# Mutating a minibinder against a single-stranded DNA-binding protein

The starting design is a 63-residue minibinder that lies along an exposed strand of its target, a single-stranded DNA-binding protein from Peptostreptococcaceae. All structures and effects described here come from computation, not from experiment.

Target sequence: MNNVCLVGRLTKDPEFKYIPKSGTPVATFTIAIDRDYVNKEGQKETDFIPVEVMGKSAEYCASYITKGRLVALKGEIRVDSYTDKKTEEKKDIYESSYKDGNVFRK

Starting binder: PRPRRYRIRPAPGQSDEEVLAALARALADRNFIIVQDDDGNIPIFFLDDPDDPIFIRLLPPAQ

Structure prediction before any mutation:
Amino acid sequence: MNNVCLVGRLTKDPEFKYIPKSGTPVATFTIAIDRDYVNKEGQKETDFIPVEVMGKSAEYCASYITKGRLVALKGEIRVDSYTDKKTEEKKDIYESSYKDGNVFRK
Amino acid sequence: PRPRRYRIRPAPGQSDEEVLAALARALADRNFIIVQDDDGNIPIFFLDDPDDPIFIRLLPPAQ
Repeated sequence: MNNVCLVGRLTKDPEFKYIPKSGTPVATFTIAIDRDYVNKEGQKETDFIPVEVMGKSAEYCASYITKGRLVALKGEIRVDSYTDKKTEEKKDIYESSYKDGNVFRK
Repeated sequence: PRPRRYRIRPAPGQSDEEVLAALARALADRNFIIVQDDDGNIPIFFLDDPDDPIFIRLLPPAQ
């Protein structure tokens, strides 16, 4: 099972494009998520998580969300293996994966 | 089929993030995007059927 649920705010307006080969719509954006706890210095830290949405949902994302908007997402974590990004079928929903081979940089 | 619209009232002290998290847990079997817009509406788009969204209106919190 590969499921992730994230709640956070967009750091910038989403970028939208069509994949040239297939014409598949893709929206990409980054969400800022505050951690639930304070660190040893009493400060809350923020994680920045890149998100990719593909398909018709990407068109709706690009129409409805803008910088600063609070969103909740449910999808899957994509680890860029480069072995599955071409022929692999797991392209439906990339909520926190990153296509350049780094889900938040390894 | 018409867009489903609901109104919900957050618990006292419940943040917007907590409201969205609670909605996300209630939708556990589907992949979705939940957005809080500037008008206080919360559209929910299901990634397998984005043409059939749910719209939720946040009411003021209960006192």

The binder's second strand pairs with the target's, as the backbones of Phe32, Ile34 and Gln36 hydrogen-bond to target Lys74, Ala72 and Leu70, respectively. On one side, Glu17 and Leu20 of the binder's first helix cover the area around target Leu70. On the other, binder Pro43, Phe45, Pro50 and Asp51 meet a target helix bearing Lys56, Tyr60 and Tyr64.

Every mutation is in the binder. Each variant is made from, and compared with, the running best, initially the starting design.

## Ile34→Tyr/Asp51→Ile

Ile34→Tyr/Asp51→Ile ranks lower and has no reliable pose. Ile34 sits mid-strand against target Ala72, where tyrosine may be too bulky. Isoleucine at 51 cannot reproduce the aspartate's salt bridge to target Lys56 or its hydrogen bond to target Tyr60. Either change could be responsible.

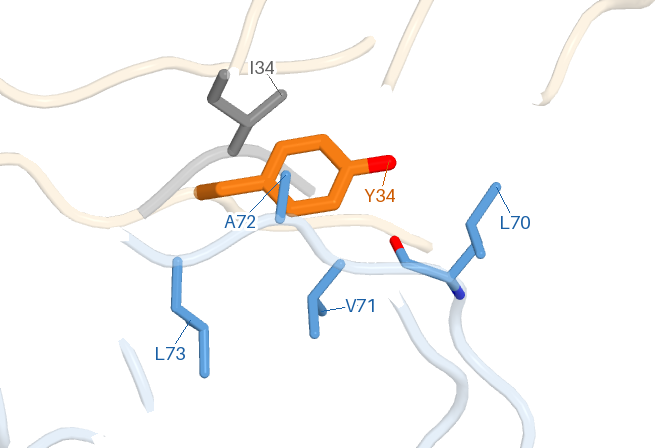
Ile34→Tyr laid onto the earlier pose near target Leu70 to Leu73, with the old side chain gray, the new one orange and target residues blue. The close-ups each come from a single predicted structure, whose polar contacts are dashed; the description keeps to bonds found in a majority of the models.

## Val35→Glu

On its own, Val35→Glu is predicted to bind worse. The valine nestles among target Ile65, Arg69 and Val71. The variant cannot be placed with confidence, but burying a carboxylate in this largely nonpolar spot plausibly costs more than the nearby arginine can repay.

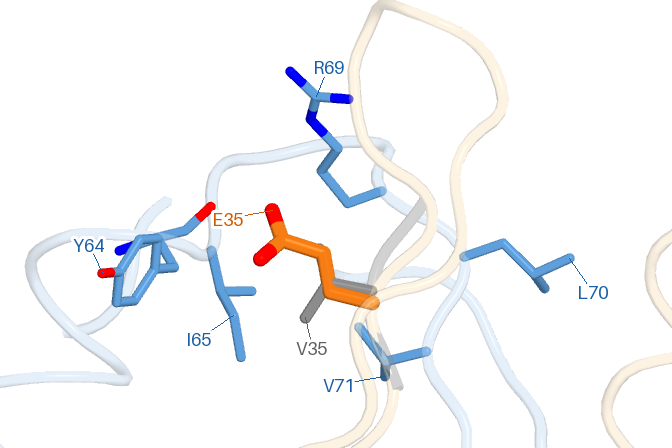
Val35→Glu with target Tyr64, Ile65, Arg69 and Val71.

## Phe32→Met/Leu47→Val

A weaker binder is expected from Phe32→Met/Leu47→Val, whose placement is uncertain. Phe32 lies against target Leu73 and Lys74, while loop residue Leu47 only grazes the target. Trading a rigid ring for a flexible chain may loosen the paired strand, though the valine could also contribute.

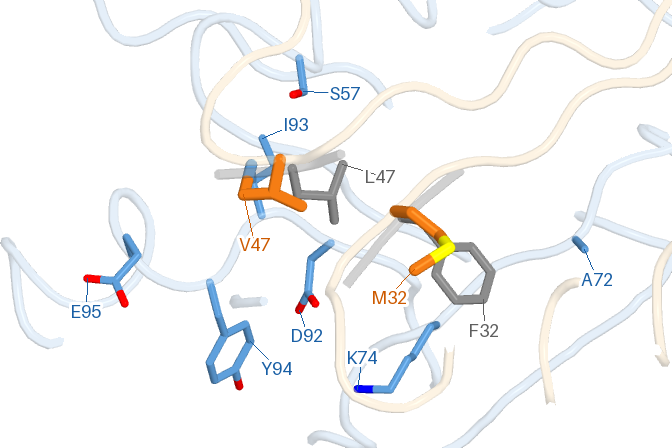
Phe32→Met/Leu47→Val near target Ser57, Ala72 and Lys74.

## Phe32→Trp/Phe46→Asn

Phe32→Trp/Phe46→Asn is predicted to diminish binding, and the pose is again doubtful. Tryptophan may overfill the space beside target Lys74. Phe46 only brushes target Ser57, but a polar replacement could unsettle the binder's third strand.

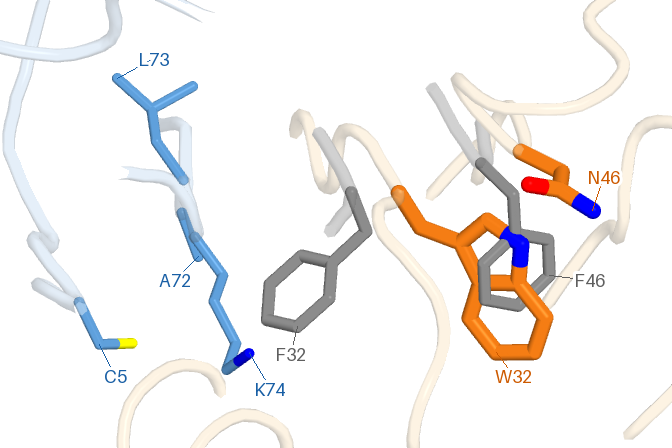
Phe32→Trp laid onto the earlier pose beside target Cys5, Ala72, Leu73 and Lys74.

## Arg7→Glu/Ala21→Glu

Arg7→Glu/Ala21→Glu ranks higher and becomes the running best. Position 7, in the first strand, has no lasting hold on the target, and helix position 21 skims target Val7 before and after. Binder Phe32 gains contact with target Ala72. The added negative charge might suit a site bearing lysines and arginines, but no new salt bridge supports that idea.

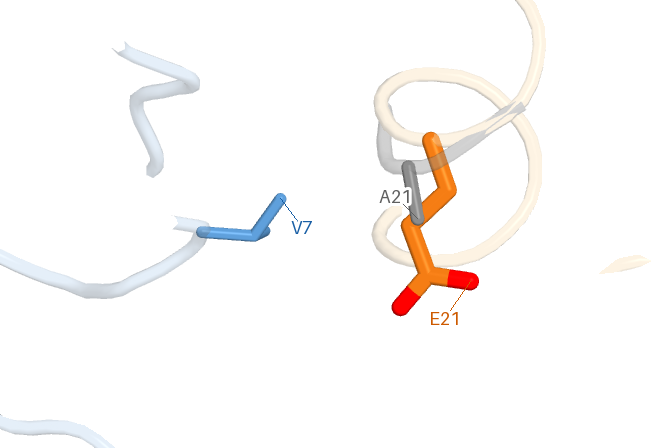
Ala21→Glu beside target Val7.

## Pro50→Val

Pro50→Val is predicted to be harmful. The proline rests against target Lys56, Ser57 and Tyr60, and the variant has no dependable pose. Valine is also nonpolar, so what matters is probably the proline ring's shape or its restraint on the loop.

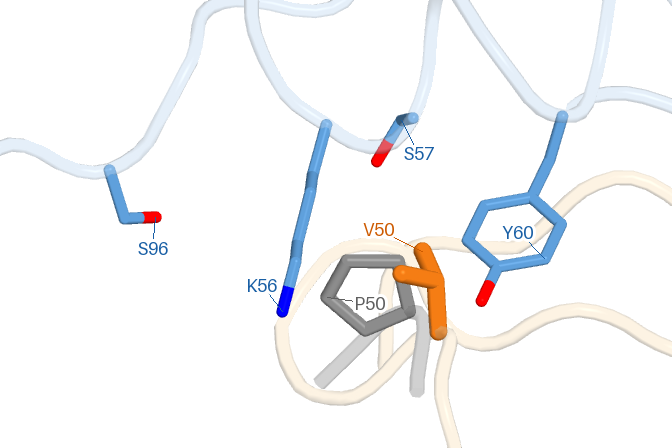
Pro50→Val with target Lys56, Ser57 and Tyr60.

## Arg30→Met/Leu47→Val

With Arg30→Met/Leu47→Val, the design ranks far lower and its pose is unresolved. Arg30 hydrogen-bonds to target Lys74 through its backbone, which methionine could also do, and Leu47 is peripheral, so the contacts do not explain the drop. Both variants carrying Leu47→Val fare worse, but neither isolates it.

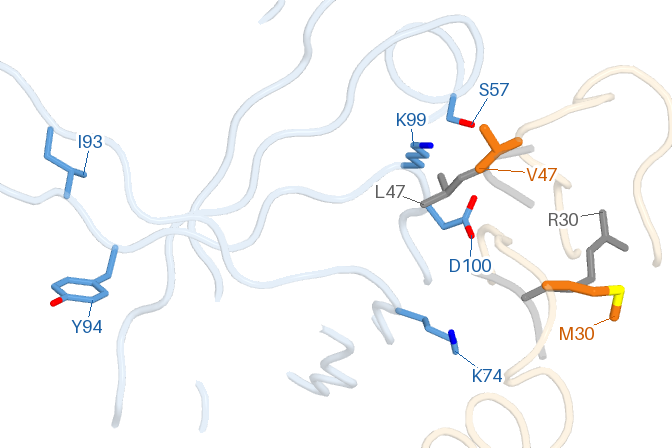
Arg30→Met/Leu47→Val near target Ser57, Lys74 and Ile93.

## Pro53→Ile

Pro53→Ile is predicted to boost binding and is carried forward. Neither residue consistently reaches the target. Binder Asp51 even gives up its salt bridge to target Lys56, and binder Val35 loses touch with target Ile65. The benefit may be internal, since position 53 lies in the fourth strand and isoleucine suits strands better than proline does.

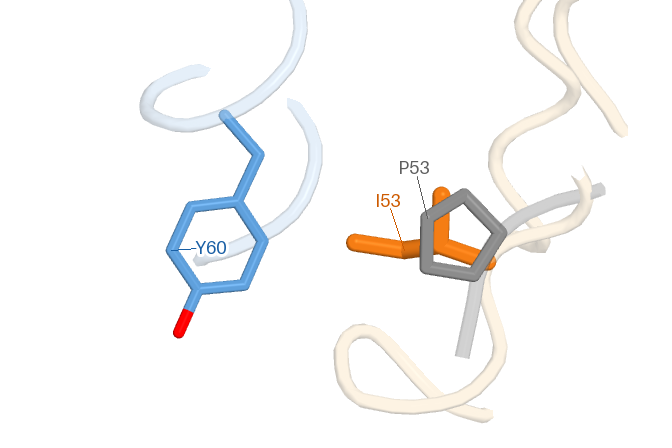
Pro53→Ile with target Tyr60.

## Glu17→Asp/Ile34→Tyr/Asp37→Asn

Glu17→Asp/Ile34→Tyr/Asp37→Asn is expected to be a much weaker binder, with no trustworthy pose. Aspartate shortens a side chain that leans on target Leu70, and asparagine removes a negative charge near target Arg69. Tyrosine again replaces the isoleucine over target Ala72, making crowding there a recurring but unproven suspect.

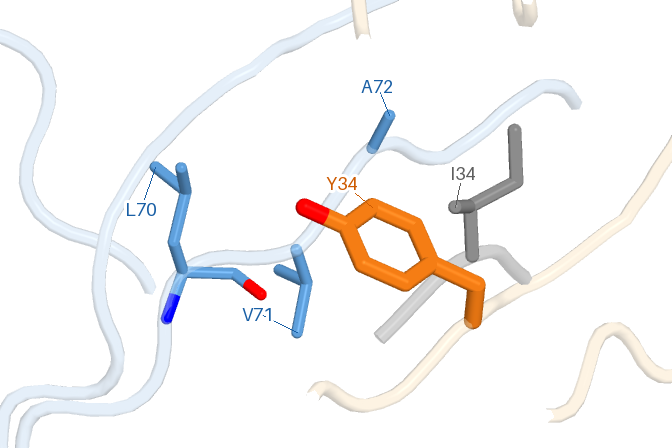
Ile34→Tyr laid onto the earlier pose by target Leu70, Val71 and Ala72.

## Gln36→Leu/Asp39→Asn

Predicted to bind better, Gln36→Leu/Asp39→Asn takes over as the running best. Leu36 keeps the backbone pairing with target Leu70 and adds nonpolar contact with that residue, while loop position 39 stays clear of the target. Contacts along the target helix also rearrange, with binder Ile53 reaching target Tyr60. The leucine pairing is an appealing explanation, though it is not tested alone.

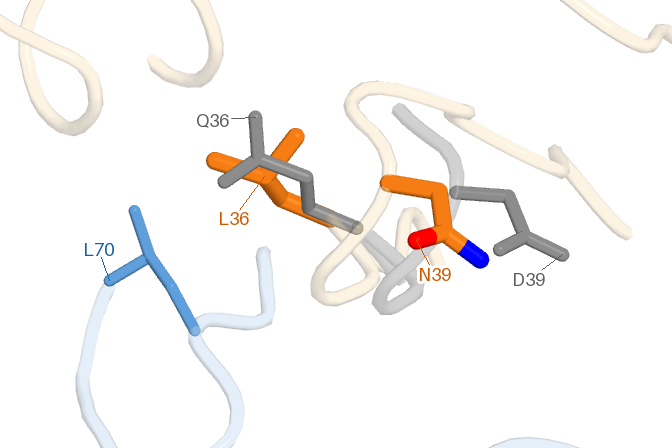
Gln36→Leu/Asp39→Asn with target Leu70.

## Pro3→Ile/Ile8→Leu/Ala26→Glu

Pro3→Ile/Ile8→Leu/Ala26→Glu is predicted to be helpful, and all three mutations are kept. These positions, in the first strand and first helix, lie off the interface, so any effect is presumably indirect. Binder Val35 now meets target Tyr64, binder Phe45 meets target Cys61, and the backbone of binder Phe46 hydrogen-bonds to target Ser57. Target Tyr60 loses its contact with binder Ile53 and a hydrogen bond to binder Pro50.

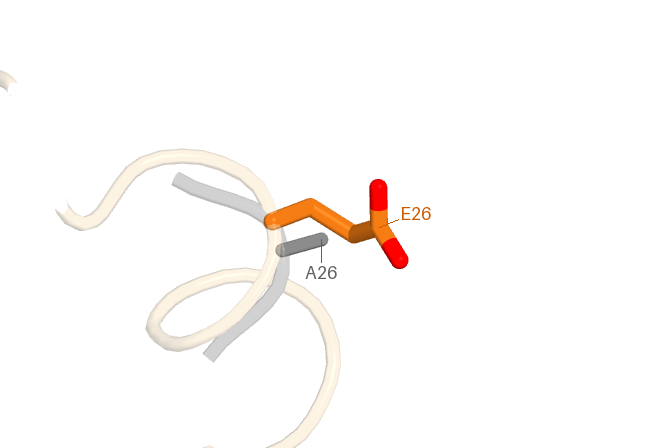
Ala26→Glu, with no target residue close enough to be drawn.

## Glu17→Val/Phe32→Arg

Glu17→Val/Phe32→Arg ranks below the running best. Val17 still touches target Leu70. Arg32 keeps the backbone pairing but loses the ring's contacts with target Ala72 and Leu73, and it brings a positive charge close to target Lys74. The binder shifts, and its Asp29 forms a salt bridge with that lysine. Repulsion and lost packing are both plausible costs.

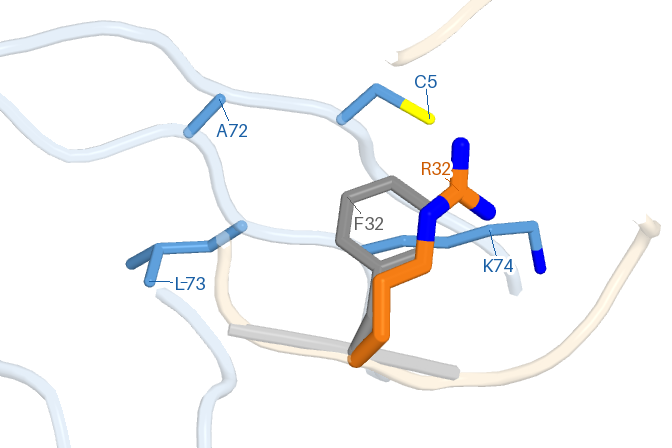
Phe32→Arg among target Cys5, Ala72, Leu73 and Lys74.

## Phe32→Ile/Phe45→Val

Much worse binding is predicted for Phe32→Ile/Phe45→Val. Ile32 retains only the backbone pairing with target Lys74. Val45 still reaches target Tyr60, but not target Cys61 or Tyr64. Binder Phe46 and Asp51 also lose their hydrogen bonds to the target helix. Small branched side chains apparently cannot cover the surface that the two rings did.

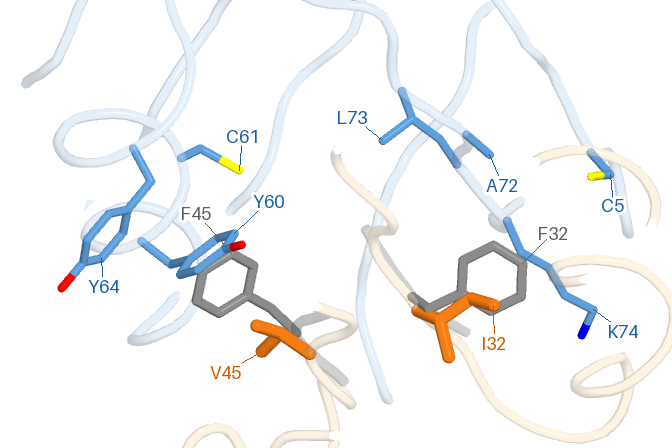
Phe32→Ile/Phe45→Val with target Tyr60, Cys61, Tyr64, Ala72 and Lys74.

## Asp51→Ser

The single mutation Asp51→Ser is predicted to diminish binding. Aspartate hydrogen-bonds to target Tyr60, whereas the shorter, uncharged serine makes no persistent contact. That bond therefore seems worth keeping even without the earlier salt bridge.

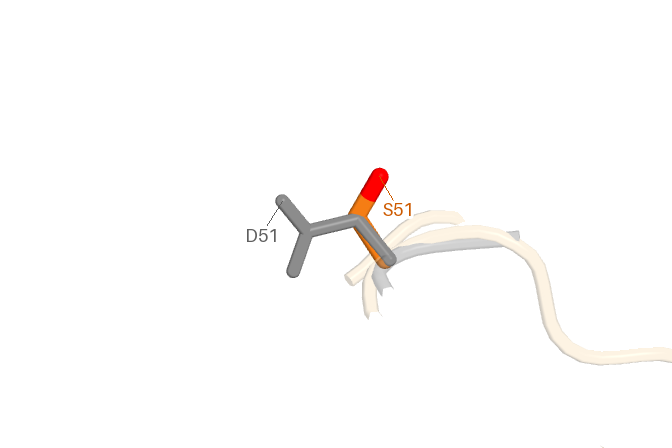
Asp51→Ser with the old binder laid onto the new pose and no target residue near enough to show.

## Phe32→Tyr/Asp37→Glu

Phe32→Tyr/Asp37→Glu is predicted to be harmless, ranking about level with the running best, which stays in place. Tyrosine preserves the phenylalanine's contacts with target Ala72, Leu73 and Lys74. The longer Glu37 reaches target Tyr64 and forms a salt bridge with target Arg69. These extra contacts bring no net gain, perhaps because an exposed salt bridge adds little or because the mutations offset each other.

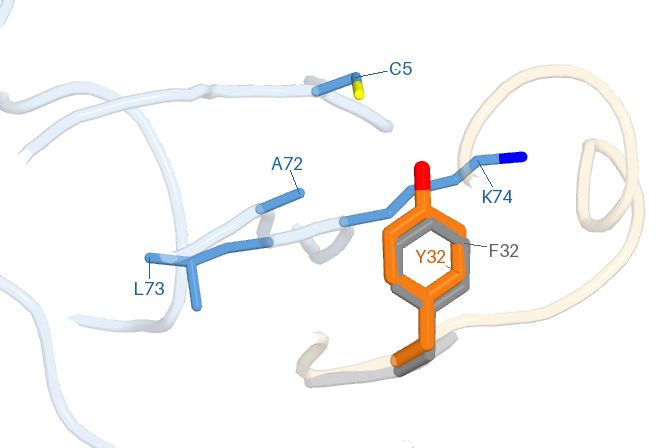
Phe32→Tyr beside target Cys5, Ala72, Leu73 and Lys74.

## Asp16→Val/Ala28→Glu/Pro43→Phe

Asp16→Val/Ala28→Glu/Pro43→Phe ranks much lower. Position 16 remains marginal, and Phe43 meets target Tyr64 as the proline did. Glu28 loses the backbone hydrogen bond to target Lys74 and forms no salt bridge in its place. Binder Leu36 also loses its backbone pairing with target Leu70, suggesting that the strand is disturbed at both ends.

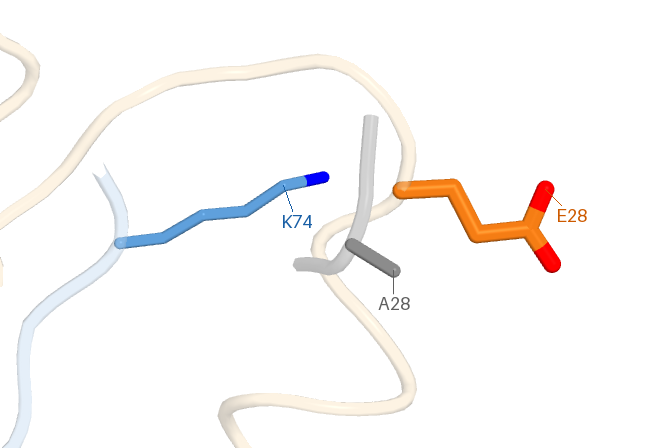
Ala28→Glu next to target Lys74.

## Pro43→Trp

Pro43→Trp alone is expected to give a weaker binder. Tryptophan still lies against target Tyr64, but binder Pro50 and Asp51 both let go of target Tyr60, and new contacts elsewhere do not compensate. A large ring here may change how the binder sits on the target helix, which would also fit the result with phenylalanine.

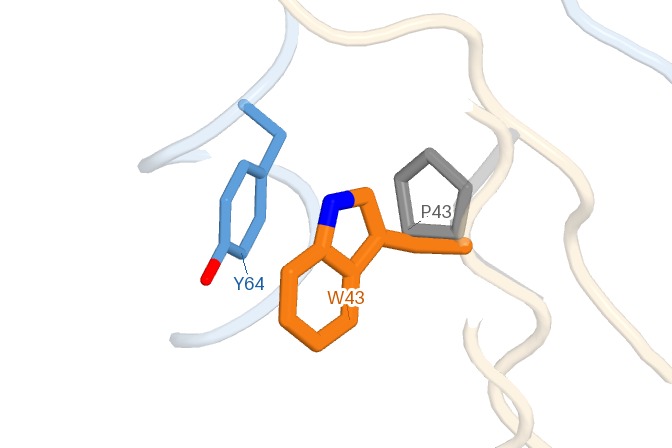
Pro43→Trp against target Tyr64.

## Asn31→Tyr/Phe32→Leu

Asn31→Tyr/Phe32→Leu is predicted to bind worse. Tyr31 extends the loop's reach to target Gly75 and hydrogen-bonds to target Glu76. Leu32 holds on to target Lys74 but loses target Ala72 and Leu73. The gains at the rim may be worth less than the ring's central packing.

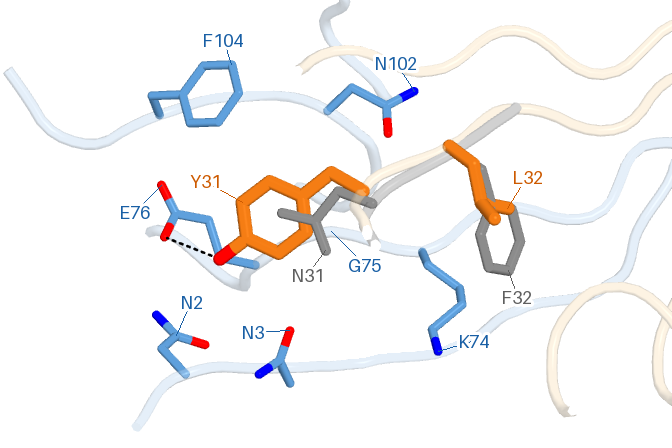
Asn31→Tyr/Phe32→Leu near target Lys74, Gly75 and Glu76.

## Phe32→Tyr/Ile33→Leu

For Phe32→Tyr/Ile33→Leu, the ranking is lower. Tyr32 again keeps the ring's contacts, while Leu33 trades target Val53 for target Val71. Binder Val35, Phe45 and Phe46 lose contacts with target Tyr64, Cys61 and Ser57, respectively. Because tyrosine was tolerated alongside Glu37, the altered branching at 33 is the likelier cause.

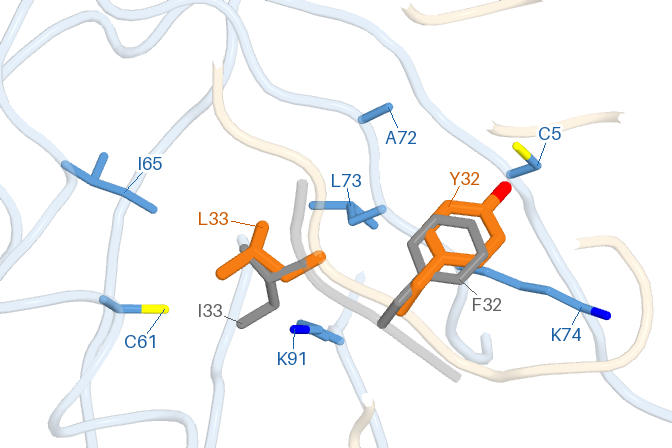
Phe32→Tyr/Ile33→Leu with target Cys61, Ile65, Ala72, Leu73 and Lys74.

## The final design

The overall best carries Pro3→Ile/Arg7→Glu/Ile8→Leu/Ala21→Glu/Ala26→Glu/Gln36→Leu/Asp39→Asn/Pro53→Ile. It ranks far higher than the starting design, and its interface is modelled with confidence. Of the new residues, only Leu36 is in firm contact with the target.

Final binder: PRIRRYELRPAPGQSDEEVLEALARELADRNFIIVLDDNGNIPIFFLDDPDDIIFIRLLPPAQ

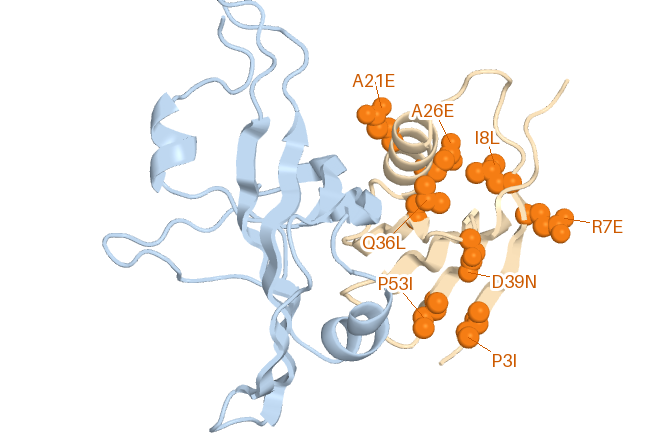
The whole final complex, with the target pale blue, the binder pale orange and side chains that differ from the start as orange spheres.

## What this target wants from a binder

The predictions favor a strand, binder positions 32 to 36, paired with target Leu70 to Lys74 and carrying nonpolar side chains. Position 32 does best with a six-membered aromatic ring, phenylalanine or possibly tyrosine, although it is never mutated alone. The preferred residues after it are isoleucine at 33 and 34, valine at 35 and leucine at 36. Binder Leu20 covers the same target strand, the backbones of binder Ala28 and Arg30 hold target Lys74, and binder Asp38 pairs with target Arg69.

Against the target helix, the predictions favor an aromatic ring at binder position 45, compact prolines at 43 and 50, and an aspartate at 51 to hydrogen-bond to target Tyr60. Positions off the interface are also worth varying, as replacing the strand proline at 53 shows.

The changes that appear best avoided are an acid at 35, large rings at 34 or 43, a positive charge facing target Lys74, and smaller side chains in place of the rings at 32 and 45.